The target is an Immunity protein 63 domain-containing protein from Streptosporangiaceae, or possibly one domain of it: MSEARAATEKLHAELHGLGVTTAYEVGDDETISVWIGLVVRYRDGFYRWQEGPVKRRHLGTDPVGCAMRVARRYQELQADIPLWWDDLARELRGAPVQDYP

The starting design was a 94-residue minibinder: MSKKYEKAKEEIKKWLKEKKKVSDKLIENIINMADKNLKELLESGFYDSEEDLLLDLAIFIKDVPVYGSGDGSNEFAKKVLKELYYIAYEILKQ

Predicted complex (target, then binder):
């Protein structure tokens, strides 16, 4: 298991434990998508993400601390969801949940 | 933004419209939002390569189906991302 994969698995587990269930590993062993505009990438021993114009990083040996910082940003972003987001999510999925008549 | 990024945008808009049947208005909304966010990241020096930029465009669009998904229900988002990554990588080959 690569260092990056191990680090992203640990961060994902910690975020899940904090209730950030939208977080998921994107399959490239170094990236977790957390929320709208919140992507964490593990490189060179650090978790890295951006909060608007501000670059953030956190030591890869501390997934618990990183998850807490990322979860705080996640909570801040909950207030900023565009009104049309749900409409797009529904259209992107295509057909509605199938009901029997 | 680069020529490859603009091409990736056009192919993703086409994918949204033709394969996923998303309305033109919602396509414009999400693409404009992605442009604004990715431009800010690019101008702040966040990206190391053009590949990272194009893959983050795919991730940004994929984030839509993640909203409202249940616990452990990331399979649709993974499928969306896989399709969008394919588009990005085909353009990067050029």
């Amino acid at each position: 298991m690569s260092e990056a994969r191990a680090a992203t698995e640990k961060l994902h587990a910690e975020l899940h434990g904090l209730g950030v269930t939208t977080a998921y590993e994107v399959g490239d062993d170094e990236t977790i998508s957390v929320w709208i505009g919140l992507v964490v990438r593990y490189r060179d021993g650090f978790y890295r993400w951006q909060e608007g114009p501000v670059k953030r990083r956190h030591l890869g040996t501390d997934p618990v601390g990183c998850a807490m910082r990322v979860a705080r940003r996640y909570q801040e972003l909950q207030a900023d969801i565009p009104l049309w987001w749900d409409d797009l999510a529904r259209e992107l999925r295509g057909a509605p949940v199938q009901d029997y008549p | 933004m680069s020529k490859k990024y603009e091409k990736a945008k056009e192919e993703i808009k086409k994918w949204l419209k033709e394969k996923k049947k998303v309305s033109d208005k919602l396509i414009e909304n999400i693409i404009n939002m992605a442009d604004k966010n990715l431009k800010e990241l690019l101008e702040s020096g966040f990206y190391d390569s053009e590949e990272d930029l194009l893959l983050d465009l795919a991730i940004f669009i994929k984030d839509v189906p993640v909203y409202g998904s249940g616990d452990g229900s990331n399979e649709f988002a993974k499928k969306v991302l896989k399709e969008l990554y394919y588009i990005a990588y085909e353009i990067l080959k050029q």

The site had two main parts. A target helix offered a hydrophobic surface of Trp84, Trp85, Leu88 and Leu92, covered by binder residues including Leu26, Ile30, Met33 and Val64. The target's strands offered a more polar surface, where Arg41 and Arg43 paired with the binder's Asp56 and Asp52, and Trp49 and Gln50 lay against the binder's Phe46.

All structures and binding outcomes here were computed, not measured. Each step edited the template, meaning the best design up to that point, and was compared with it.

## Step 1: Positions 41 and 67

Changing Leu41 to Gly and Tyr67 to Ile strengthened predicted binding. In helix 2, glycine gave up most of the leucine's contact with target Gln50, while binder Asn37 gained a backbone hydrogen bond to that glutamine and binder Glu40 reached target Pro53. In helix 3, the tyrosine had touched target Trp35, Ile81 and Trp85, and isoleucine kept only Trp85. Smaller side chains may have let the binder settle better, though neither edit was tested alone. Both entered the template.

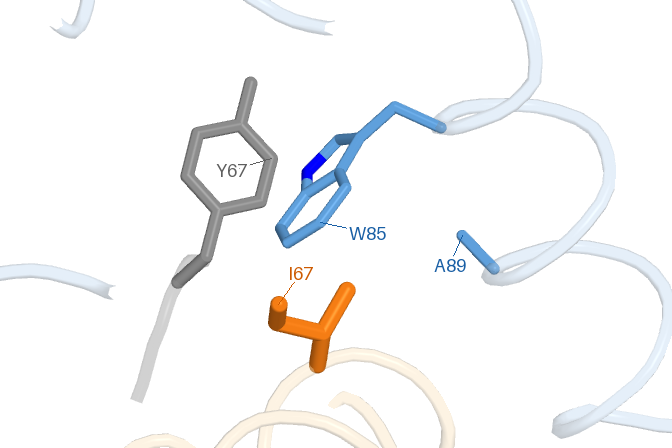
Tyr67 to Ile near target Trp85 and Ala89, with the old binder laid onto the new pose, the old side chain gray, the new one orange and target residues blue. Dashes in these pictures mark polar contacts in a single prediction; the discussion ignores those that don't recur across predictions.

## Step 2: Position 46

For Phe46 to Asp, predicted binding was lower. The ring, in the loop after helix 2, had rested against target Arg48, Trp49, Gln50 and Lys55. Aspartate kept only Lys55, forming a salt bridge, and binder Asn37 lost its bond to target Gln50. The ion pair probably did not repay the cost of drawing a carboxylate partly out of water. The template kept Phe46.

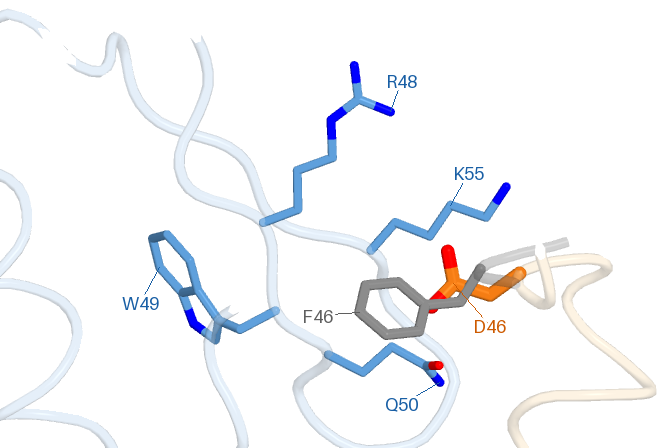
Phe46 to Asp beside target Arg48, Trp49, Gln50 and Lys55.

## Step 3: Position 81

When Leu81 to Met was introduced, the prediction showed steady binding. This helix 4 side chain moved from target Val26 to target Tyr24, apparently trading one hydrophobic contact for another of similar worth. The edit was not kept.

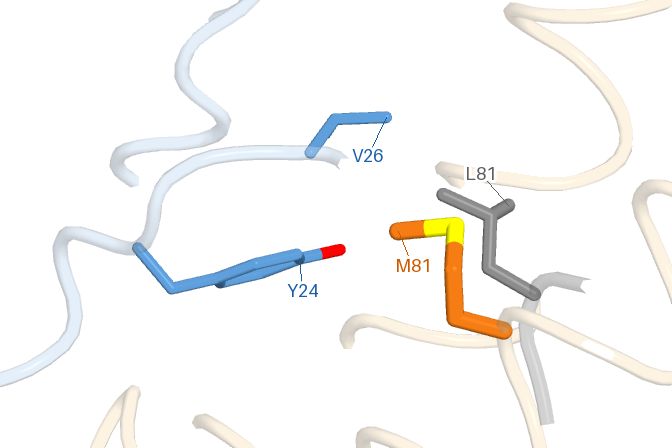
Leu81 to Met with target Tyr24 and Val26.

## Step 4: Positions 29 and 60

Together, Asn29 to Leu and Phe60 to Gly weakened modelled binding. Position 29 lay against target Trp84 either way. Phe60 had covered target Ile36 and Gly37, whereas glycine hardly reached Ile36. Removing the ring, and putting a flexible residue into helix 3, seemed the likelier cause, but the pair could not be separated. Both were dropped.

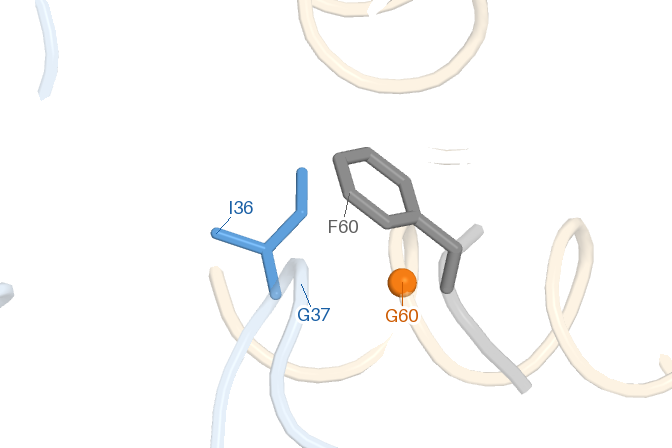
Phe60 to Gly beside target Ile36 and Gly37.

## Step 5: Positions 46 and 92

For Phe46 to Asp with the binder's Leu92 to Ile, computed binding was far lower. Aspartate lost the ring's broad contact with the strands and only grazed target Lys55. Binder position 92, in helix 4, had no lasting target contact in either form. The drop exceeded that for Asp46 alone, suggesting an added cost from the isoleucine that its contacts did not explain. The template stood.

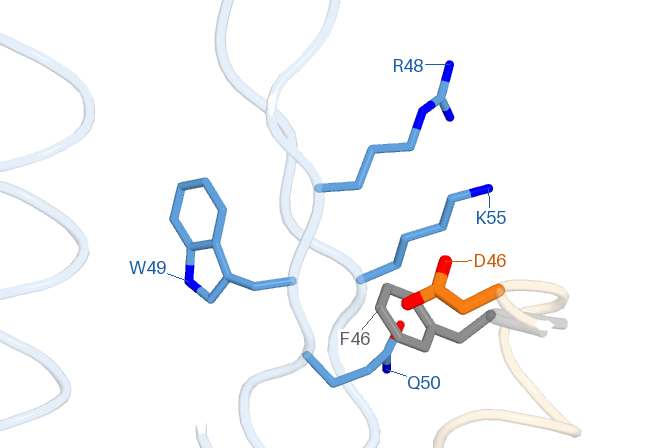
Phe46 to Asp with target Arg48, Trp49, Gln50 and Lys55.

## Step 6: Positions 47 and 52

Introducing Tyr47 to Ile and Asp52 to Glu gave much tighter predicted binding. Loop position 47 only brushed target Gln50, before and after. In helix 3, glutamate preserved the salt bridge to target Arg43 and also lay against target Arg41. Its extra methylene plausibly suited the distance to these arginines, although Ile47 could have helped by reshaping the loop. Both edits were carried forward.

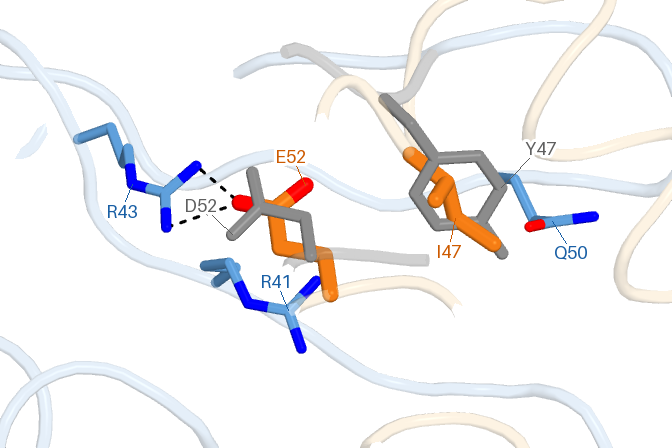
Asp52 to Glu and Tyr47 to Ile near target Arg41, Arg43 and Gln50.

## Step 7: Positions 16 and 52

Changing Leu16 to Gln and Glu52 to Phe greatly weakened predicted binding. The variant could not be placed reliably on the target, so its contacts were unknown. Phenylalanine could not have replaced the glutamate's salt bridge to target Arg43. Leu16 had scarcely touched target Leu92, but a polar residue there might have unsettled helix 1. Neither edit was kept.

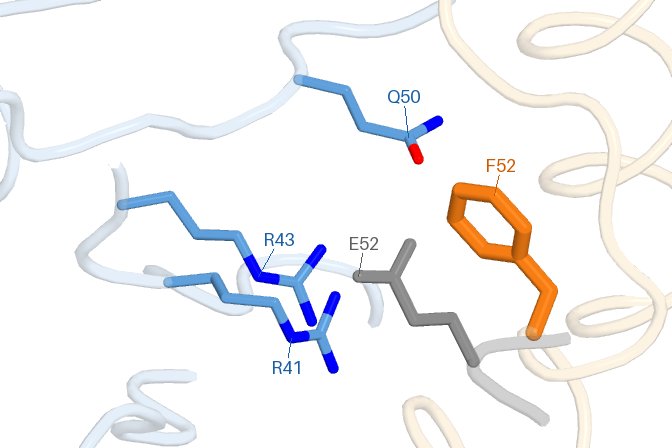
Glu52 to Phe near target Arg41, Arg43 and Gln50, with the variant laid onto the earlier design's pose.

## Step 8: Positions 40 and 71

For Glu40 to His with Asp71 to Glu, modelled binding was lower. Histidine met target Gly52 and Pro53 as glutamate had, and loop position 71 lost a marginal contact with target Thr21. Nearby, binder Ser44 came away from target Pro53, Val54 and Lys55, so the end of helix 2 may have been seated less well. The template was unchanged.

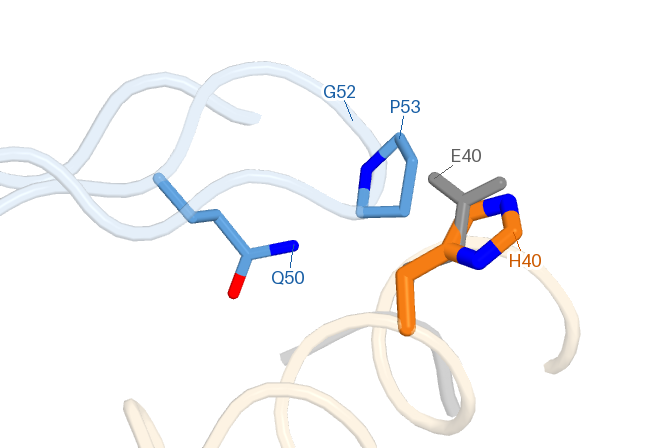
Glu40 to His beside target Gln50, Gly52 and Pro53.

## Step 9: Positions 46 and 76

With Phe46 to Asn and Phe76 to Tyr introduced, predicted binding held steady. Asparagine covered less of the strands but stayed against target Trp49 and Gln50, hydrogen bonding to the latter. In helix 4, tyrosine exchanged packing against target Leu92 and Arg93 for a hydrogen bond to that leucine's backbone. The new bonds may have offset the lost packing. Neither edit was adopted.

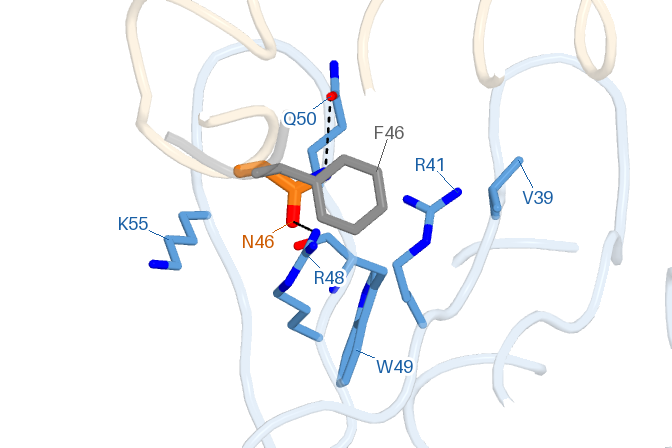
Phe46 to Asn among target Val39, Arg41, Arg48, Trp49, Gln50 and Lys55.

## Step 10: Position 59

Ile59 to Arg weakened computed binding sharply. The isoleucine, in helix 3, had rested on target Val26. Arginine formed a salt bridge with target Asp28 but brought its positive charge close to target Arg41. Repulsion and lost hydrophobic contact probably outweighed both that bridge and a new one between binder Glu52 and target Arg41. Ile59 stayed.

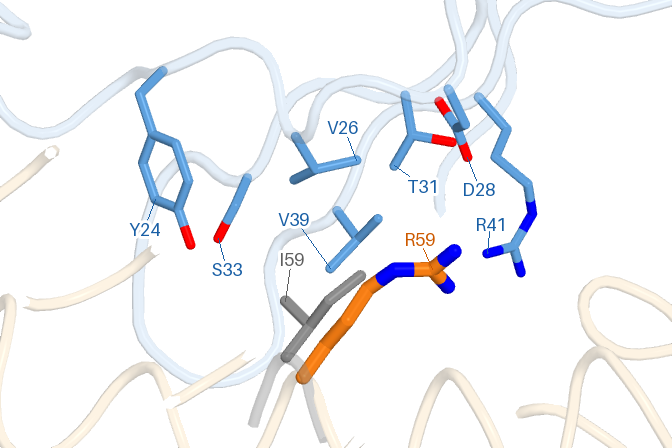
Ile59 to Arg with nearby target residues, including Val26, Asp28 and Arg41.

## Step 11: Positions 37 and 40

For Asn37 to Glu with Glu40 to Asp, predicted binding was lower. Glu37 touched target Gly37 and still hydrogen bonded to target Gln50, but the shorter Asp40 no longer lay against target Gly52 and Pro53. Binder Ser44 again lost target Pro53, Val54 and Lys55, suggesting, as in step 8, that close contact along this loop mattered. Both edits were dropped.

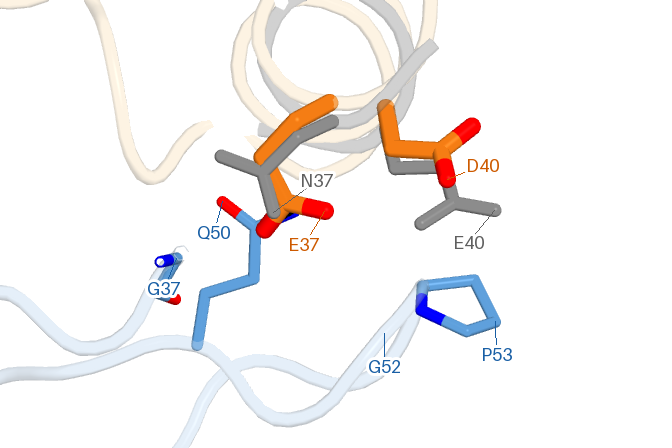
Glu40 to Asp and Asn37 to Glu near target Gly37, Gln50, Gly52 and Pro53.

## Step 12: Position 65

When Pro65 to Val was introduced, the prediction showed far tighter binding. Valine made less contact with target Leu92 than proline had, so the benefit was probably indirect. Proline lacks the amide hydrogen used in helical bonding, and replacing it may have relaxed helix 3. Consistent with that, binder Asp63 gained contact with target Trp35 and Ile36, and binder Val64 with the same isoleucine. Val65 joined the template.

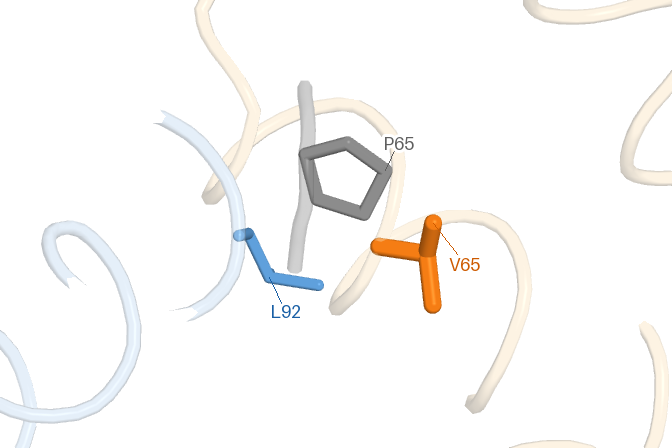
Pro65 to Val beside target Leu92.

## Step 13: Position 68

Gly68 to Leu left modelled binding about as it was. Leucine kept the backbone hydrogen bond to target Arg93 and added contact with target Trp85, Leu88 and Ala89. However, binder Val64 and Ile67 lost that tryptophan, and binder Ser69 lost its bond to the arginine, so the gains apparently came at the neighbours' expense. Gly68 remained.

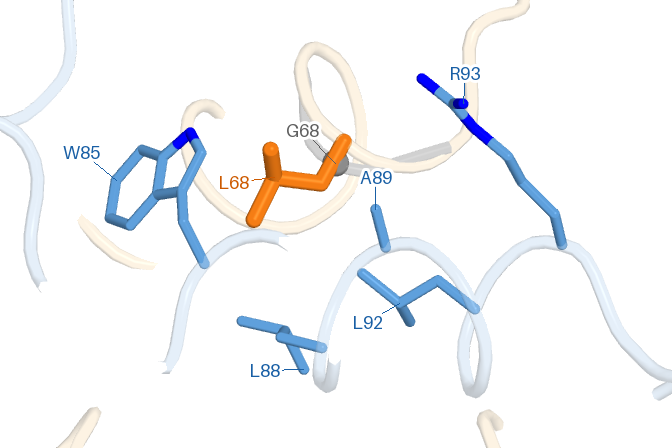
Gly68 to Leu with target Trp85, Leu88, Ala89, Leu92 and Arg93.

## Step 14: Positions 46 and 78

For Phe46 to Val with Lys78 to Arg, predicted binding was steady. Valine retained target Trp49, Gln50 and Lys55 while giving up Val39, Arg41 and Arg48, suggesting that the ring's full reach was dispensable. Position 78 kept its backbone hydrogen bond to target Tyr24, as well as its charge. The template did not change.

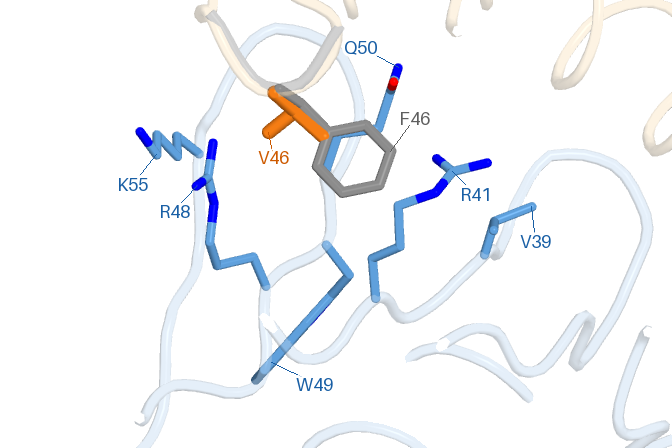
Phe46 to Val among target Val39, Arg41, Arg48, Trp49, Gln50 and Lys55.

## Step 15: Position 74

Introducing Asn74 to Tyr gave much the same computed binding. Both side chains lay against target Tyr24 from helix 4, and the larger ring found no additional partner. The template kept Asn74.

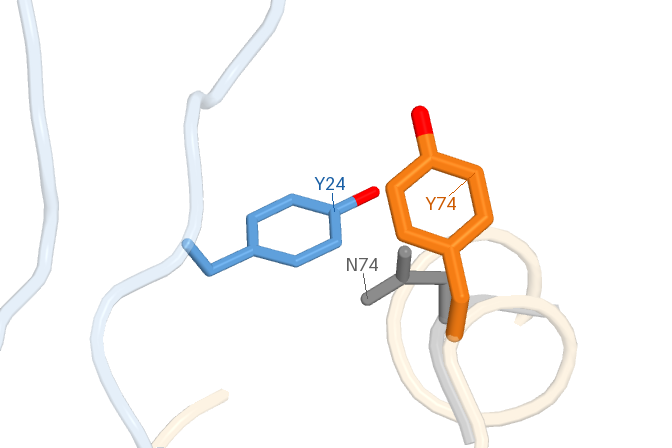
Asn74 to Tyr beside target Tyr24.

## Step 16: Position 26

Leu26 to Asn left predicted binding essentially unchanged. The leucine, in helix 2, had touched target Trp84, Asp87, Leu88 and Glu91. Asparagine stayed against the last two and hydrogen bonded to both acids. This edge of the hydrophobic patch seemed to accept either chemistry. The edit was not carried forward.

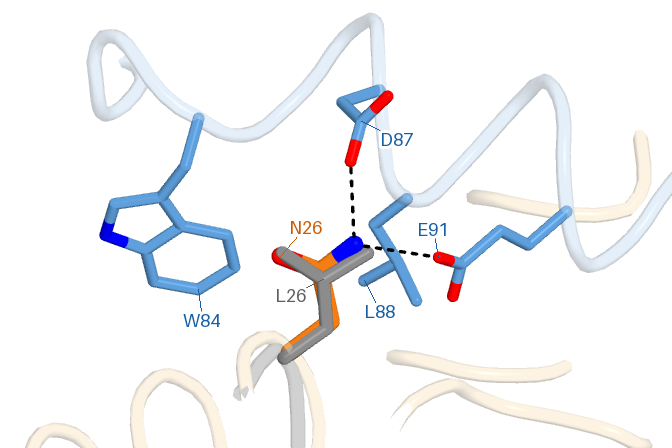
Leu26 to Asn with target Trp84, Asp87, Leu88 and Glu91.

## Step 17: Positions 41 and 46

For Gly41 to Tyr with Phe46 to Asp, modelled binding was lower. Tyrosine pressed against target Gln50, which glycine had hardly reached, and hydrogen bonded to the backbone of target Gly37. Aspartate merely skimmed target Gln50 and Lys55, and binder Asn37 again lost its backbone bond. Given step 2, Asp46 was the probable liability. Neither edit was kept.

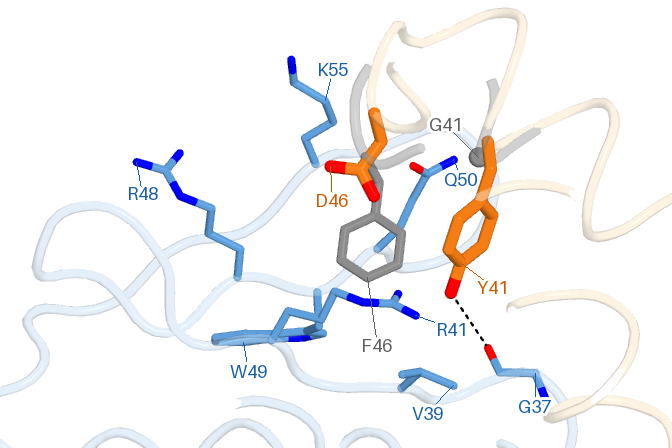
Phe46 to Asp and Gly41 to Tyr near target residues including Gly37, Trp49, Gln50 and Lys55.

## Step 18: Position 69

With Ser69 to Trp introduced, predicted binding stayed level. Tryptophan preserved the backbone hydrogen bond to target Arg93 and added packing against target Leu92 and Arg93. The contacts did not explain why this brought no gain. Ser69 stayed.

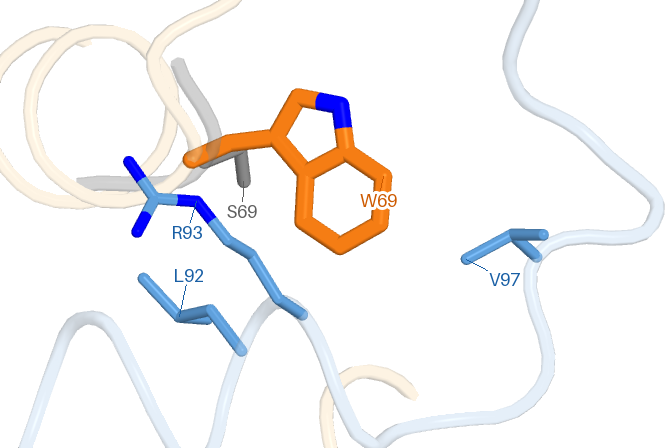
Ser69 to Trp beside target Leu92, Arg93 and Val97.

## Step 19: Positions 8 and 57

Changing Ala8 to Val and Leu57 to Phe left computed binding about the same. These positions, in helices 1 and 3, had no persistent target contact before or after, and the binder seemed to accommodate the added bulk. Neither edit was adopted.

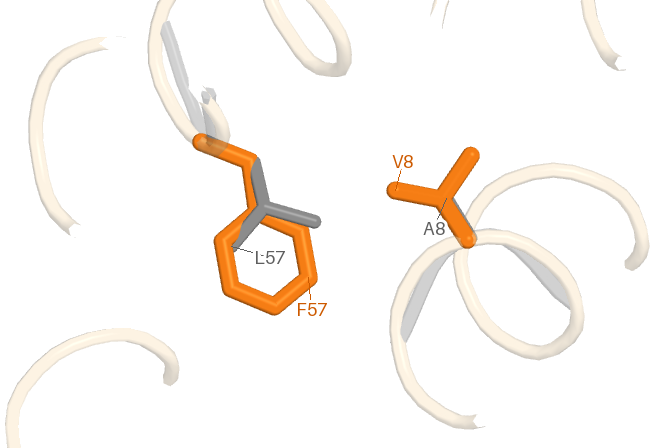
Ala8 to Val and Leu57 to Phe, with no target residue close enough to draw.

## The resulting design

The best design came from step 12 and was predicted to bind far better than the start, with a confidently modelled interface. It carried Leu41 to Gly, Tyr47 to Ile, Asp52 to Glu, Pro65 to Val and Tyr67 to Ile.

Its sequence was: MSKKYEKAKEEIKKWLKEKKKVSDKLIENIINMADKNLKEGLESGFIDSEEELLLDLAIFIKDVVVIGSGDGSNEFAKKVLKELYYIAYEILKQ

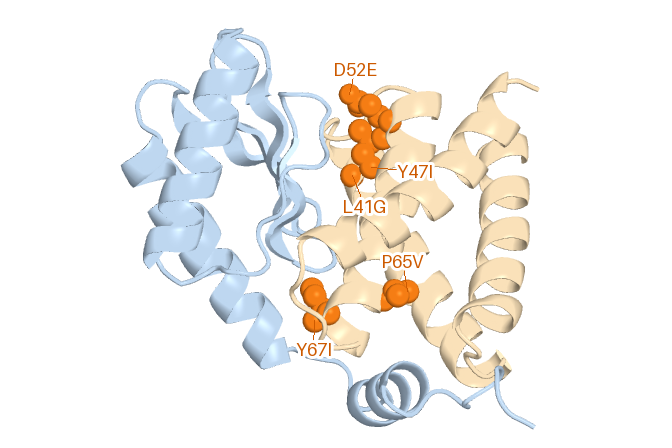
The whole final complex, with the target pale blue, the binder pale orange and side chains that differ from the start as orange spheres.

## What the target wants

The predictions favored hydrophobic cover for target Trp84, Trp85 and Leu88, supplied by binder Val22, Leu26, Ile30, Met33, Val64 and Ile67, with asparagine tolerated at 26. Backbone hydrogen bonds flanked this patch, from binder Ser23 to target Glu91 and from binder Gly68 and Ser69 to target Arg93. Extra bulk at binder positions 68, 69 or 74 brought no predicted gain.

Along helix 3, they favored acids at 52 and 56 facing target Arg43 and Arg41, hydrophobic residues at 59 and 60, and valine over proline at 65, the only gain traced to a single edit. Around target Gln50 and Pro53, the preferred binder combination was Asn37, Glu40, Gly41 and Ser44, with an uncharged residue at 46, where valine and asparagine each stood in for phenylalanine in paired edits.

The clearest things to avoid in the binder were aspartate at 46, arginine at 59 and proline at 65. Paired edits also argued, less directly, against phenylalanine at 52, glycine at 60, and histidine or aspartate at 40.